# Reading a nanobody interface through its substitutions

The target is a bacterial antibiotic biosynthesis monooxygenase: MERREFLAALGTAAAVSSTSQVFAQTGGGSHQKVNVALFVRLEAKPGKEADVAEFLKGGLPLAEAEPATIAWFGVRLGPSTFAIFDAFPDEAGRQAHLAGKVAAVLMAKAGDLLAEPPSIQKADVLASKLPG

The starting nanobody, numbered sequentially along its chain: EVQLVESGGGVVQPGRSLRLSCAASGFEFRIYRMSWVRQAPGKGLEWIGDIFHGPFIKYNPSLKSLVTISRDDSTNTLYLQMNSLRAEDTAIYYCAKRGYTDDSGFDLWGKGTLVTVSS

The two are predicted to dock like this:
């Protein structure tokens, strides 16, 4: 972490109120199955690109076992660049995923597979189209 | 319960080495980024470095040659090795936990341990 990044992290410290929100349905919010997401960027070490691809494919059963992980995509963006995009109904679901087995296995494998730590960015879902 | 406790501080002569420890409890230590930060008298906080799980370590470039950060996940302990200490290294040294995401701040701090470099 560079000095500038450290100072920015200090500015976001001490967010102590976690509010679990269950969005109350008021007359027809039925198309909002997901409201928050993560965008994860993974940069493979030279020579580990196929291993990262296989790692992402192997993550699917773990993601399927997470009831609050509504959508999960492991994707390849370039020769050495991969990503995960996943989406959840609310902050509680996103936190359950971050505390879950997909994240734990990724962190355990990161040193062997990746050239740098995973980049994990929180996102708000502005619009979505999902089956059903 | 959920806490970080630093130890190993004290008075040390210039030119000597010192190893600080930070004992973590109440959370799954091995999967979180951990940081060392110090505060010299009358100054703001100065980031020393981060250690992610595995081999990813980043240092403040101005301190990189003087410090080594390590962790032992089997004992939930974070370490800071400091060498060739100078009077300007006198500070309260804190360990801190950071969350997983890029925008995570420091969500848990220890109470700090005082290091005084003095003859």
């Amino acid at each position: 972490m560079e000095r500038r990044e450290f100072l920015a992290a200090l500015g976001t410290a001490a967010a102590v109120s976690s509010t679990s929100q269950v969005f109350a349905q008021t007359g027809g919010g039925s198309h909002q199955k997901v409201n928050v997401a993560l965008f994860v960027r993974l940069e493979a070490k030279p020579g580990k690109e196929a291993d990262v691809a296989e790692f992402l494919k192997g993550g699917l059963p773990l993601a399927e076992a997470e009831p609050a992980t509504i959508a999960w995509f492991g994707v390849r963006l370039g020769p050495s660049t991969f990503a995960i995009f996943d989406a959840f109904p609310d902050e509680a679901g996103r936190q359950a995923h971050l505390a879950g087995k997909v994240a734990a296995v990724l962190m355990a494998k990161a040193g062997d597979l990746l050239a740098e730590p995973p980049s994990i960015q929180k996102a708000d879902v502005l619009a979505s189209k999902l089956p059903g | 319960e959920v806490q970080l406790v630093e130890s190993g501080g004290g008075v040390v002569q210039p030119g000597r080495s010192l190893r600080l420890s930070c004992a973590a409890s109440g959370f799954e230590f091995r999967i979180y980024r951990m940081s060392w930060v110090r505060q010299a008298p009358g100054k703001g906080l100065e980031w020393i470095g981060d250690i992610f799980h595995g081999p990813f370590i980043k240092y403040n470039p101005s301190l990189k040659s003087l410090v080594t950060i390590s962790r032992d996940d089997s004992t939930n302990t974070l370490y800071l090795q400091m060498n060739s200490l100078r009077a300007e290294d006198t500070a309260i040294y804190y360990c801190a936990k950071r969350g997983y995401t890029d925008d995570s701040g420091f969500d848990l701090w220890g109470k700090g341990t005082l290091v005084t470099v003095s003859s």

All structures and outcomes here are computed rather than measured, and come from scoring the interface of predicted complexes.

## Step 1: K58R/F106S

Q: Binder K58 touches target M1, while binder F106 lies against target F6, A9 and L10. What does K58R/F106S do?

A: It gives a poorer predicted binder, so the starting sequence remains the working design. No reliable pose emerges. Serine may leave a hydrophobic patch uncovered, though either substitution could be responsible.

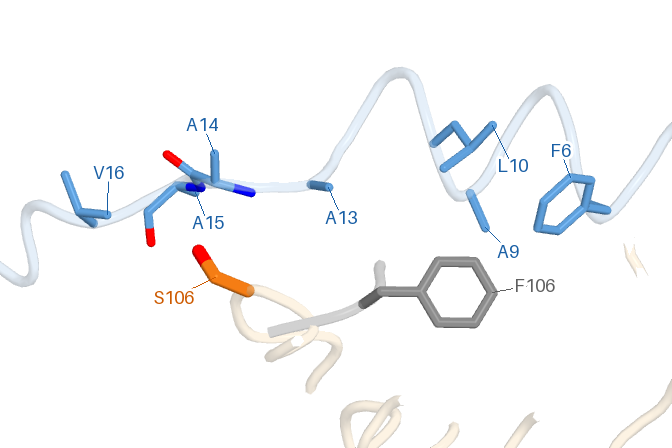
F106S overlaid on the earlier pose near target F6, A9 and L10, with the old side chain gray, the new one orange and target residues blue. Each close-up shows one of several predicted models, with close polar atoms joined by dashes; the text goes by what most predictions agree on, which may be fewer bonds.

## Step 2: Y100F

Q: In CDR3, binder Y100 rests on target L98 and M107. Does removing its hydroxyl with Y100F matter?

A: The variant scores far above the working design and replaces it. F100 contacts target A103 and M107. Binder I31 gains target A108, while binder P55 leaves target G111. This nonpolar helical surface probably suits a ring with no hydroxyl to bury.

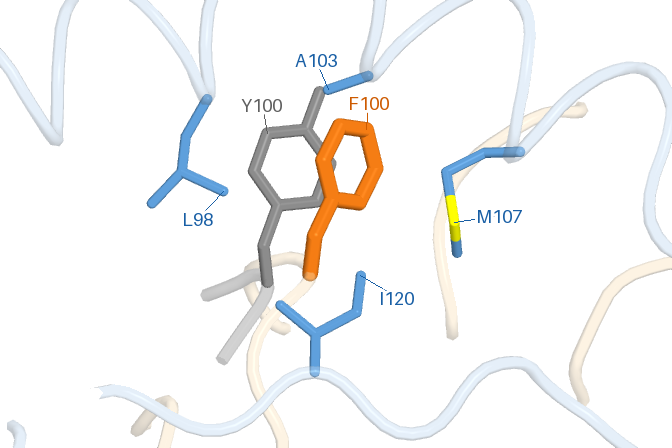
Y100F beside target L98, A103 and M107.

## Step 3: R30S/F52W

Q: Binder R30 in CDR1 grazes target A108, and binder F52 in CDR2 meets target P117. How does R30S/F52W fare?

A: It is predicted to strengthen binding, and both substitutions carry forward. S30 makes no lasting contact, and W52 stays on P117. Binder P55 regains target G111, while binder W109 loses target L10. These contacts offer no clear explanation.

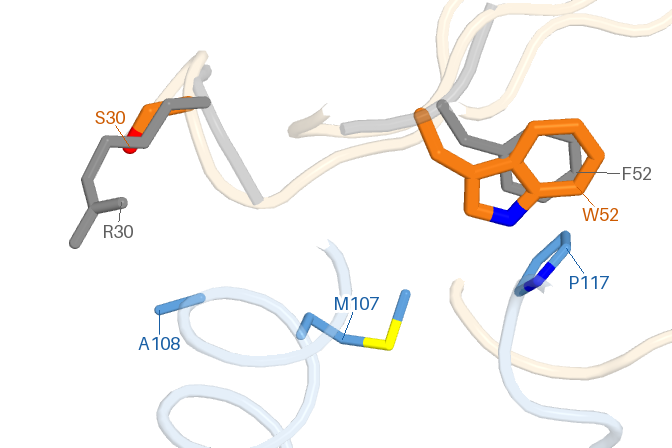
R30S/F52W with target M107, A108 and P117.

## Step 4: G105I/F106Y

Q: Binder G105 has no stable partner, and its neighbor F106 touches target F6. What follows from G105I/F106Y?

A: The pair is far inferior by the score and is dropped. Its placement is uncertain. Isoleucine may restrict CDR3 where glycine allows a turn, or the tyrosine hydroxyl may sit badly against a nonpolar helix.

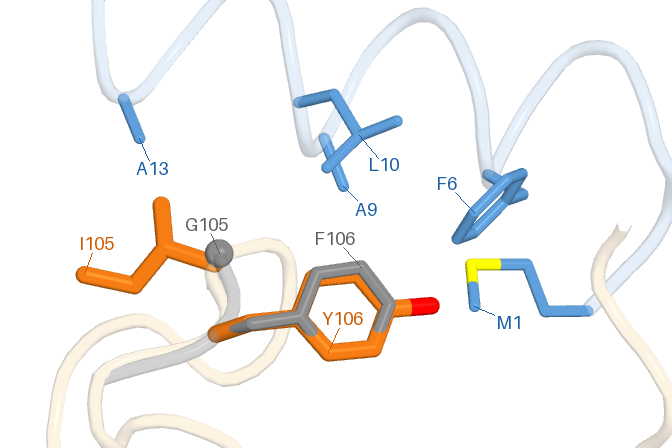
G105I/F106Y overlaid on the earlier pose near target F6, A9 and L10.

## Step 5: F56Y/F106M

Q: Binder F56 in CDR2 spans target A110, G111 and L114 through P117, while binder F106 meets target F6. Where does F56Y/F106M land?

A: It scores below the working design, which stays. The binder shifts: Y56 keeps only P117, M106 has no steady contact, and binder P55 leaves target G111. Both sites may prefer phenylalanine, but their effects cannot be separated.

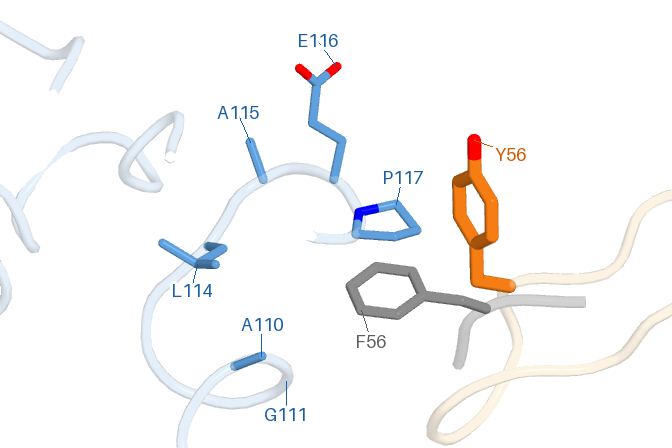
F56Y beside target A110, G111 and L114 through P117.

## Step 6: I31L/F56S

Q: Binder I31 touches target A104 and A108, and binder F56 covers the target loop around E116. What about I31L/F56S?

A: This is a much poorer predicted binder and is set aside. In a shifted pose, L31 meets target M107 and A108, while S56 holds no contact. Binder W52 and H53 gain contacts, but these apparently cannot replace the broad packing of the lost ring.

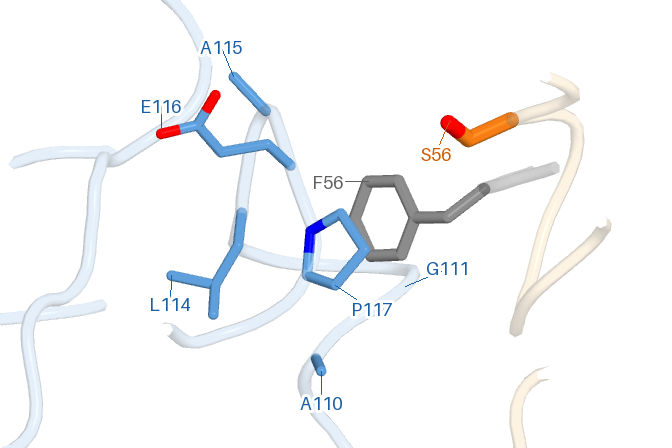
F56S beside target A110, G111 and L114 through P117.

## Step 7: R98Y/D102H

Q: Binder R98 brushes target A9. Binder D102 hydrogen-bonds to target S119 and pairs backbone to backbone with target I120. How does R98Y/D102H compare?

A: It is predicted to weaken binding sharply, and neither substitution is kept. No dependable pose results. Histidine may disturb the hydrogen bonds along the target strand, although Y98 could also contribute.

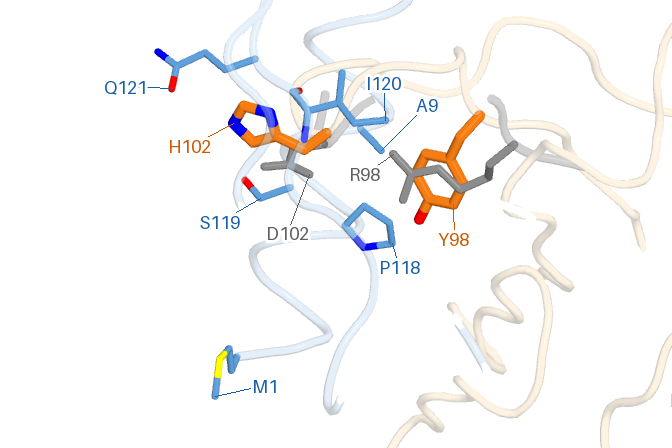
R98Y/D102H with target M1, A9, S119 and I120.

## Step 8: H53I/T101Y

Q: Binder H53 contacts target A108, and binder T101 sits among target L98, I120 and K122. What comes of H53I/T101Y?

A: It scores far below the working design and is discarded. I53 meets target M107, A110 and P118. Y101 keeps its partners, adds target L38 and hydrogen-bonds to target Q95. However, binder I31, F56 and F100 lose target A104, A115 and A103, respectively. Accommodating the new side chains may loosen packing elsewhere.

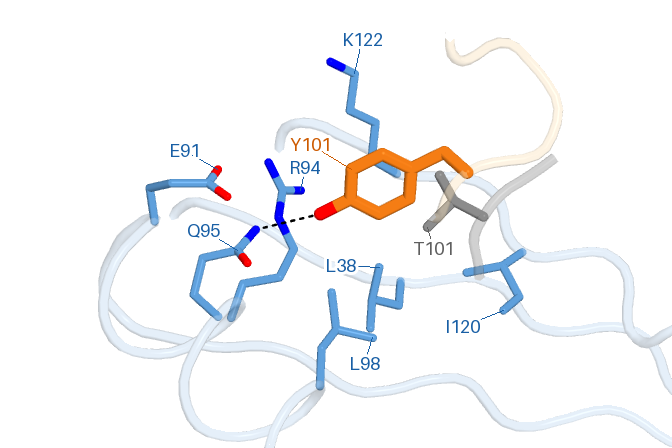
T101Y among target L38, Q95, L98, I120 and K122.

## Step 9: H53Y/D103Q

Q: Binder H53 rests on target A108, while binder D103 only skims target K122. What is the effect of H53Y/D103Q?

A: The variant is inferior by the score and is not retained. The pose moves, with Y53 on target M107, A110 and P118, and Q103 hydrogen-bonded to the K122 backbone. Like I53, Y53 leaves A108, so histidine may fit this helix better.

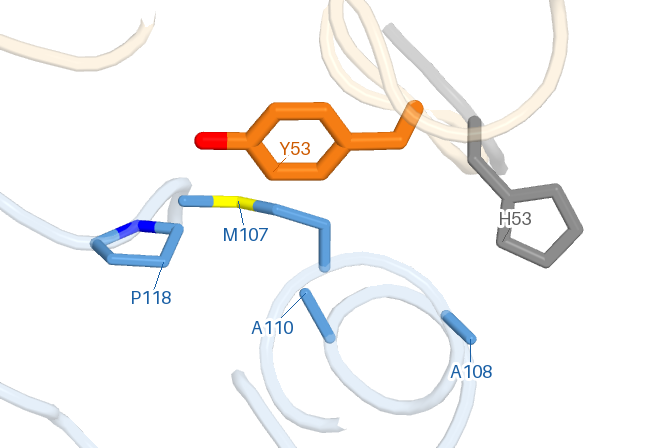
H53Y near target M107, A108, A110 and P118.

## Step 10: D102I

Q: Binder D102 lies along target S119 and I120, hydrogen-bonding to both. What happens with nonpolar D102I?

A: Binding is predicted to weaken, so D102 stays. In a shifted pose, I102 preserves the backbone pairing and reaches target Q121, but the other hydrogen bonds to S119 and I120 disappear. Extra packing seems a poor trade for them.

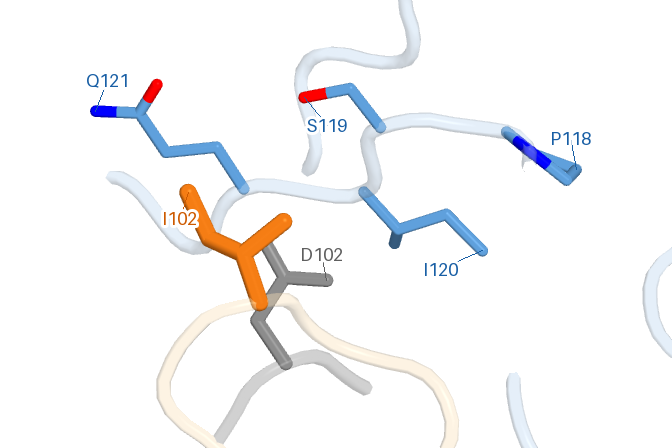
D102I along target P118 through Q121.

## Step 11: W52F/F100L

Q: Binder W52 touches target P117, and binder F100 touches target A103 and M107. How do the smaller side chains of W52F/F100L perform?

A: They make a poorer predicted binder, leaving the working design unchanged. F52 keeps P117, while L100 trades its partners for target L98. Binder I31 and H53 pick up M107. Leucine may fill the site less well than a flat ring, though it is not tested alone.

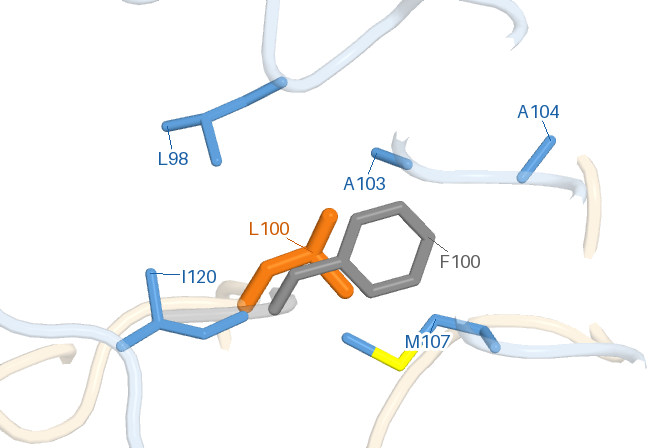
F100L near target L98, A103 and M107.

## Step 12: F56W/G105I

Q: Binder F56 lies across the target loop from L114 to P117, and binder G105 has no regular contact. What does F56W/G105I bring?

A: The design scores far below the working one and is dropped, with no trustworthy pose. Tryptophan may be too bulky. G105I also appears in step 4, which makes it a suspect without isolating it.

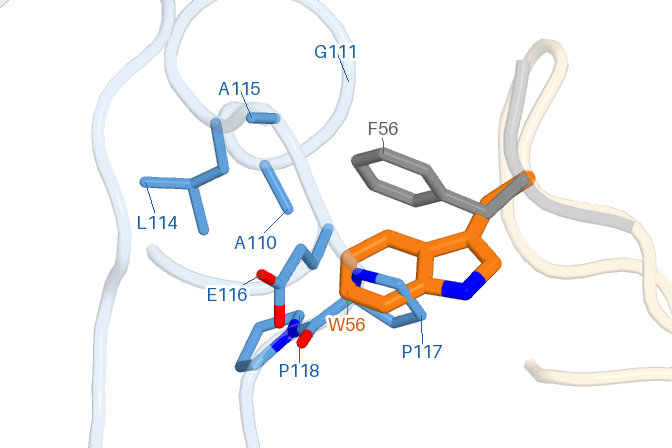
F56W overlaid on the earlier pose near target L114 through P118.

## Step 13: I31F/D103T

Q: Binder I31 sits against target A104 and A108, and binder D103 just reaches target K122. Where does I31F/D103T rank?

A: It is far inferior by the score and is left behind. The binder cannot be placed with confidence, so the cause is unclear. One possibility is that phenylalanine crowds a helix whose small alanines allow a close approach.

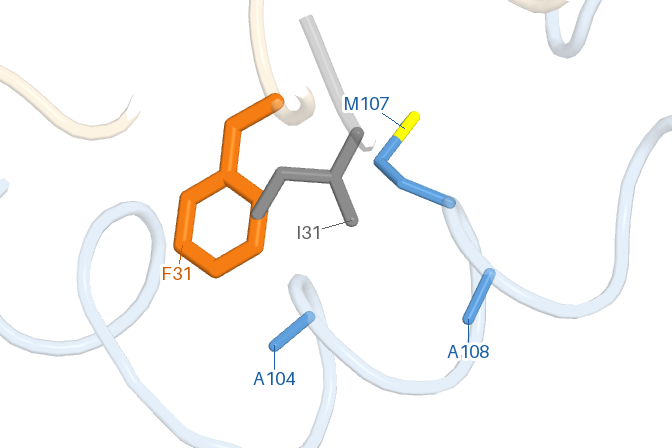
I31F beside target A104, M107 and A108.

## Step 14: T101R

Q: Binder T101 nestles among target L98, I120 and K122. How does the site respond to T101R?

A: A large weakening of binding is predicted, and T101 remains. There is no reliable pose to inspect. Arginine may be repelled by K122, but excess size would also fit the result with tyrosine in step 8.

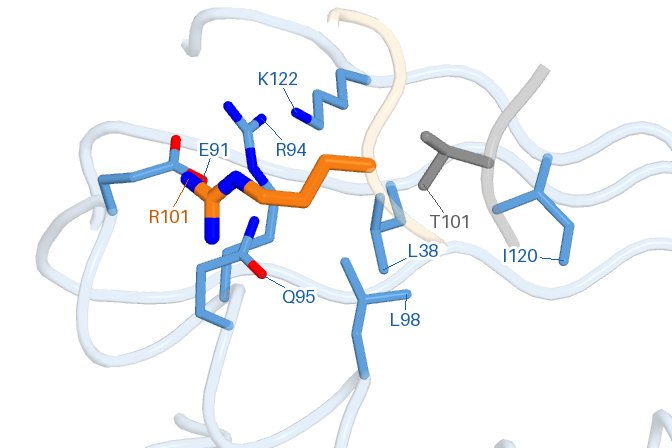
T101R overlaid on the earlier pose near target L98, I120 and K122.

## Step 15: W52F/P55R

Q: In CDR2, binder W52 meets target P117, and binder P55 meets target G111. What results from W52F/P55R?

A: This better predicted binder becomes the working design. F52 contacts target M107, A110 and P117. R55 hydrogen-bonds to the backbone of target G111 and L114, despite the like charge of nearby target K45. Binder H53 bonds to the M107 backbone, while binder F56 gives up A110, G111 and L114. The new hydrogen bonds plausibly anchor CDR2 at the helix end, but neither substitution can be credited alone.

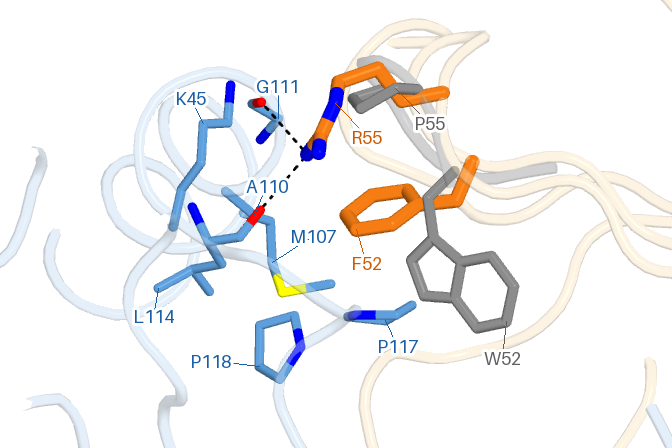
W52F/P55R with target K45, M107, G111, L114 and P117.

## Step 16: F56I

Q: Binder F56 now touches target A115, E116 and P117. What does the aliphatic replacement F56I do?

A: It yields a much poorer predicted binder, so F56 stays. I56 keeps E116 and P117 but loses A115, and binder R55 loses its bond to target L114. Although binder R33 and F52 gain contacts, this site seems to need phenylalanine's shape as well as its hydrophobicity.

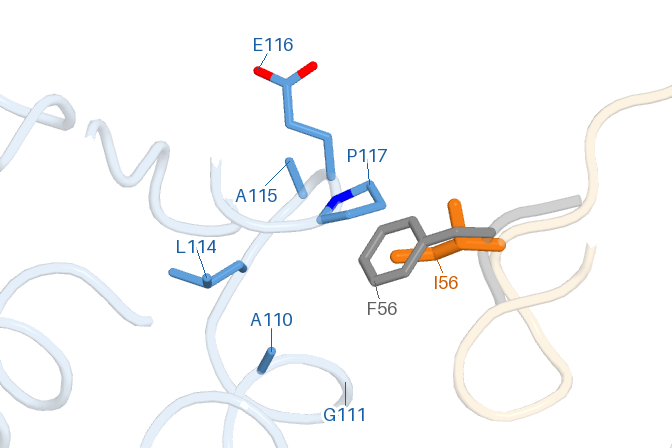
F56I beside target L114 through P117.

## Step 17: F100L/D102K

Q: Binder F100 rests on target A103 and M107, and binder D102 bonds to target S119 and I120. How does F100L/D102K turn out?

A: It scores far below the working design and is not adopted. L100 keeps only M107, and K102 only the backbone pairing with I120. Reduced packing and lost hydrogen bonds probably both contribute, echoing steps 10 and 11.

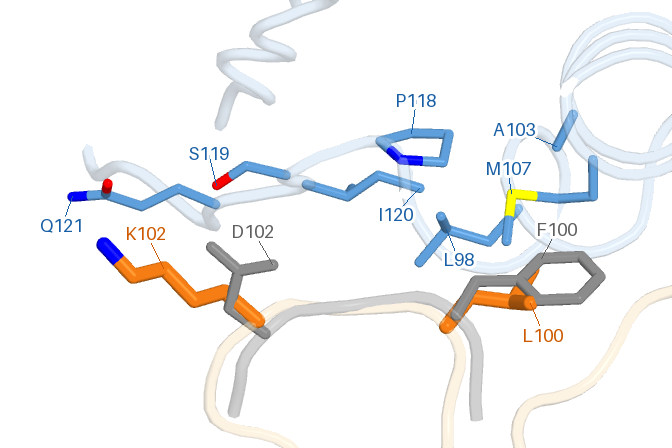
F100L/D102K with target A103, M107, S119 and I120.

## The final design and what this target wants

The best design carries R30S/P55R/Y100F, with position 52 back to phenylalanine, and scores far above the start: EVQLVESGGGVVQPGRSLRLSCAASGFEFSIYRMSWVRQAPGKGLEWIGDIFHGRFIKYNPSLKSLVTISRDDSTNTLYLQMNSLRAEDTAIYYCAKRGFTDDSGFDLWGKGTLVTVSS

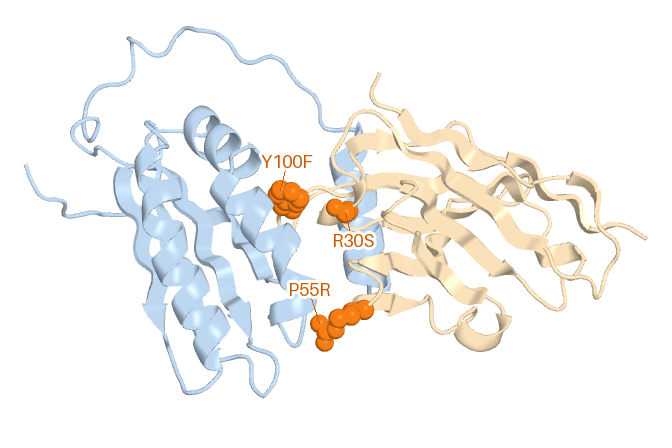
The final complex, with the target pale blue, the binder pale orange and the R30S/P55R/Y100F side chains as orange spheres.

In the binder's CDR3, the predictions favor phenylalanine at 100 against target A103 and M107, the only gain traced to a single substitution. They also favor compact T101 among target L98, I120 and K122, and D102 for hydrogen bonds to the target strand at S119 and I120.

In CDR2, they favor F56 on the target loop from A115 to P117, together with F52 for packing and H53 and R55 for hydrogen bonds to the target backbone. Binder I31 covers the adjacent helix. Binder F106 and framework V37, L45, W47 and W109 offer a hydrophobic face to target M1, F6 and L10.

The predictions disfavor arginine at binder position 101, isoleucine at 56 or 102, and a hydroxyl on the ring at 100. Paired substitutions also argue, less firmly, against replacing binder I31, H53, G105 or F106. Added contacts alone are a poor guide, since several variants gain them and still score lower.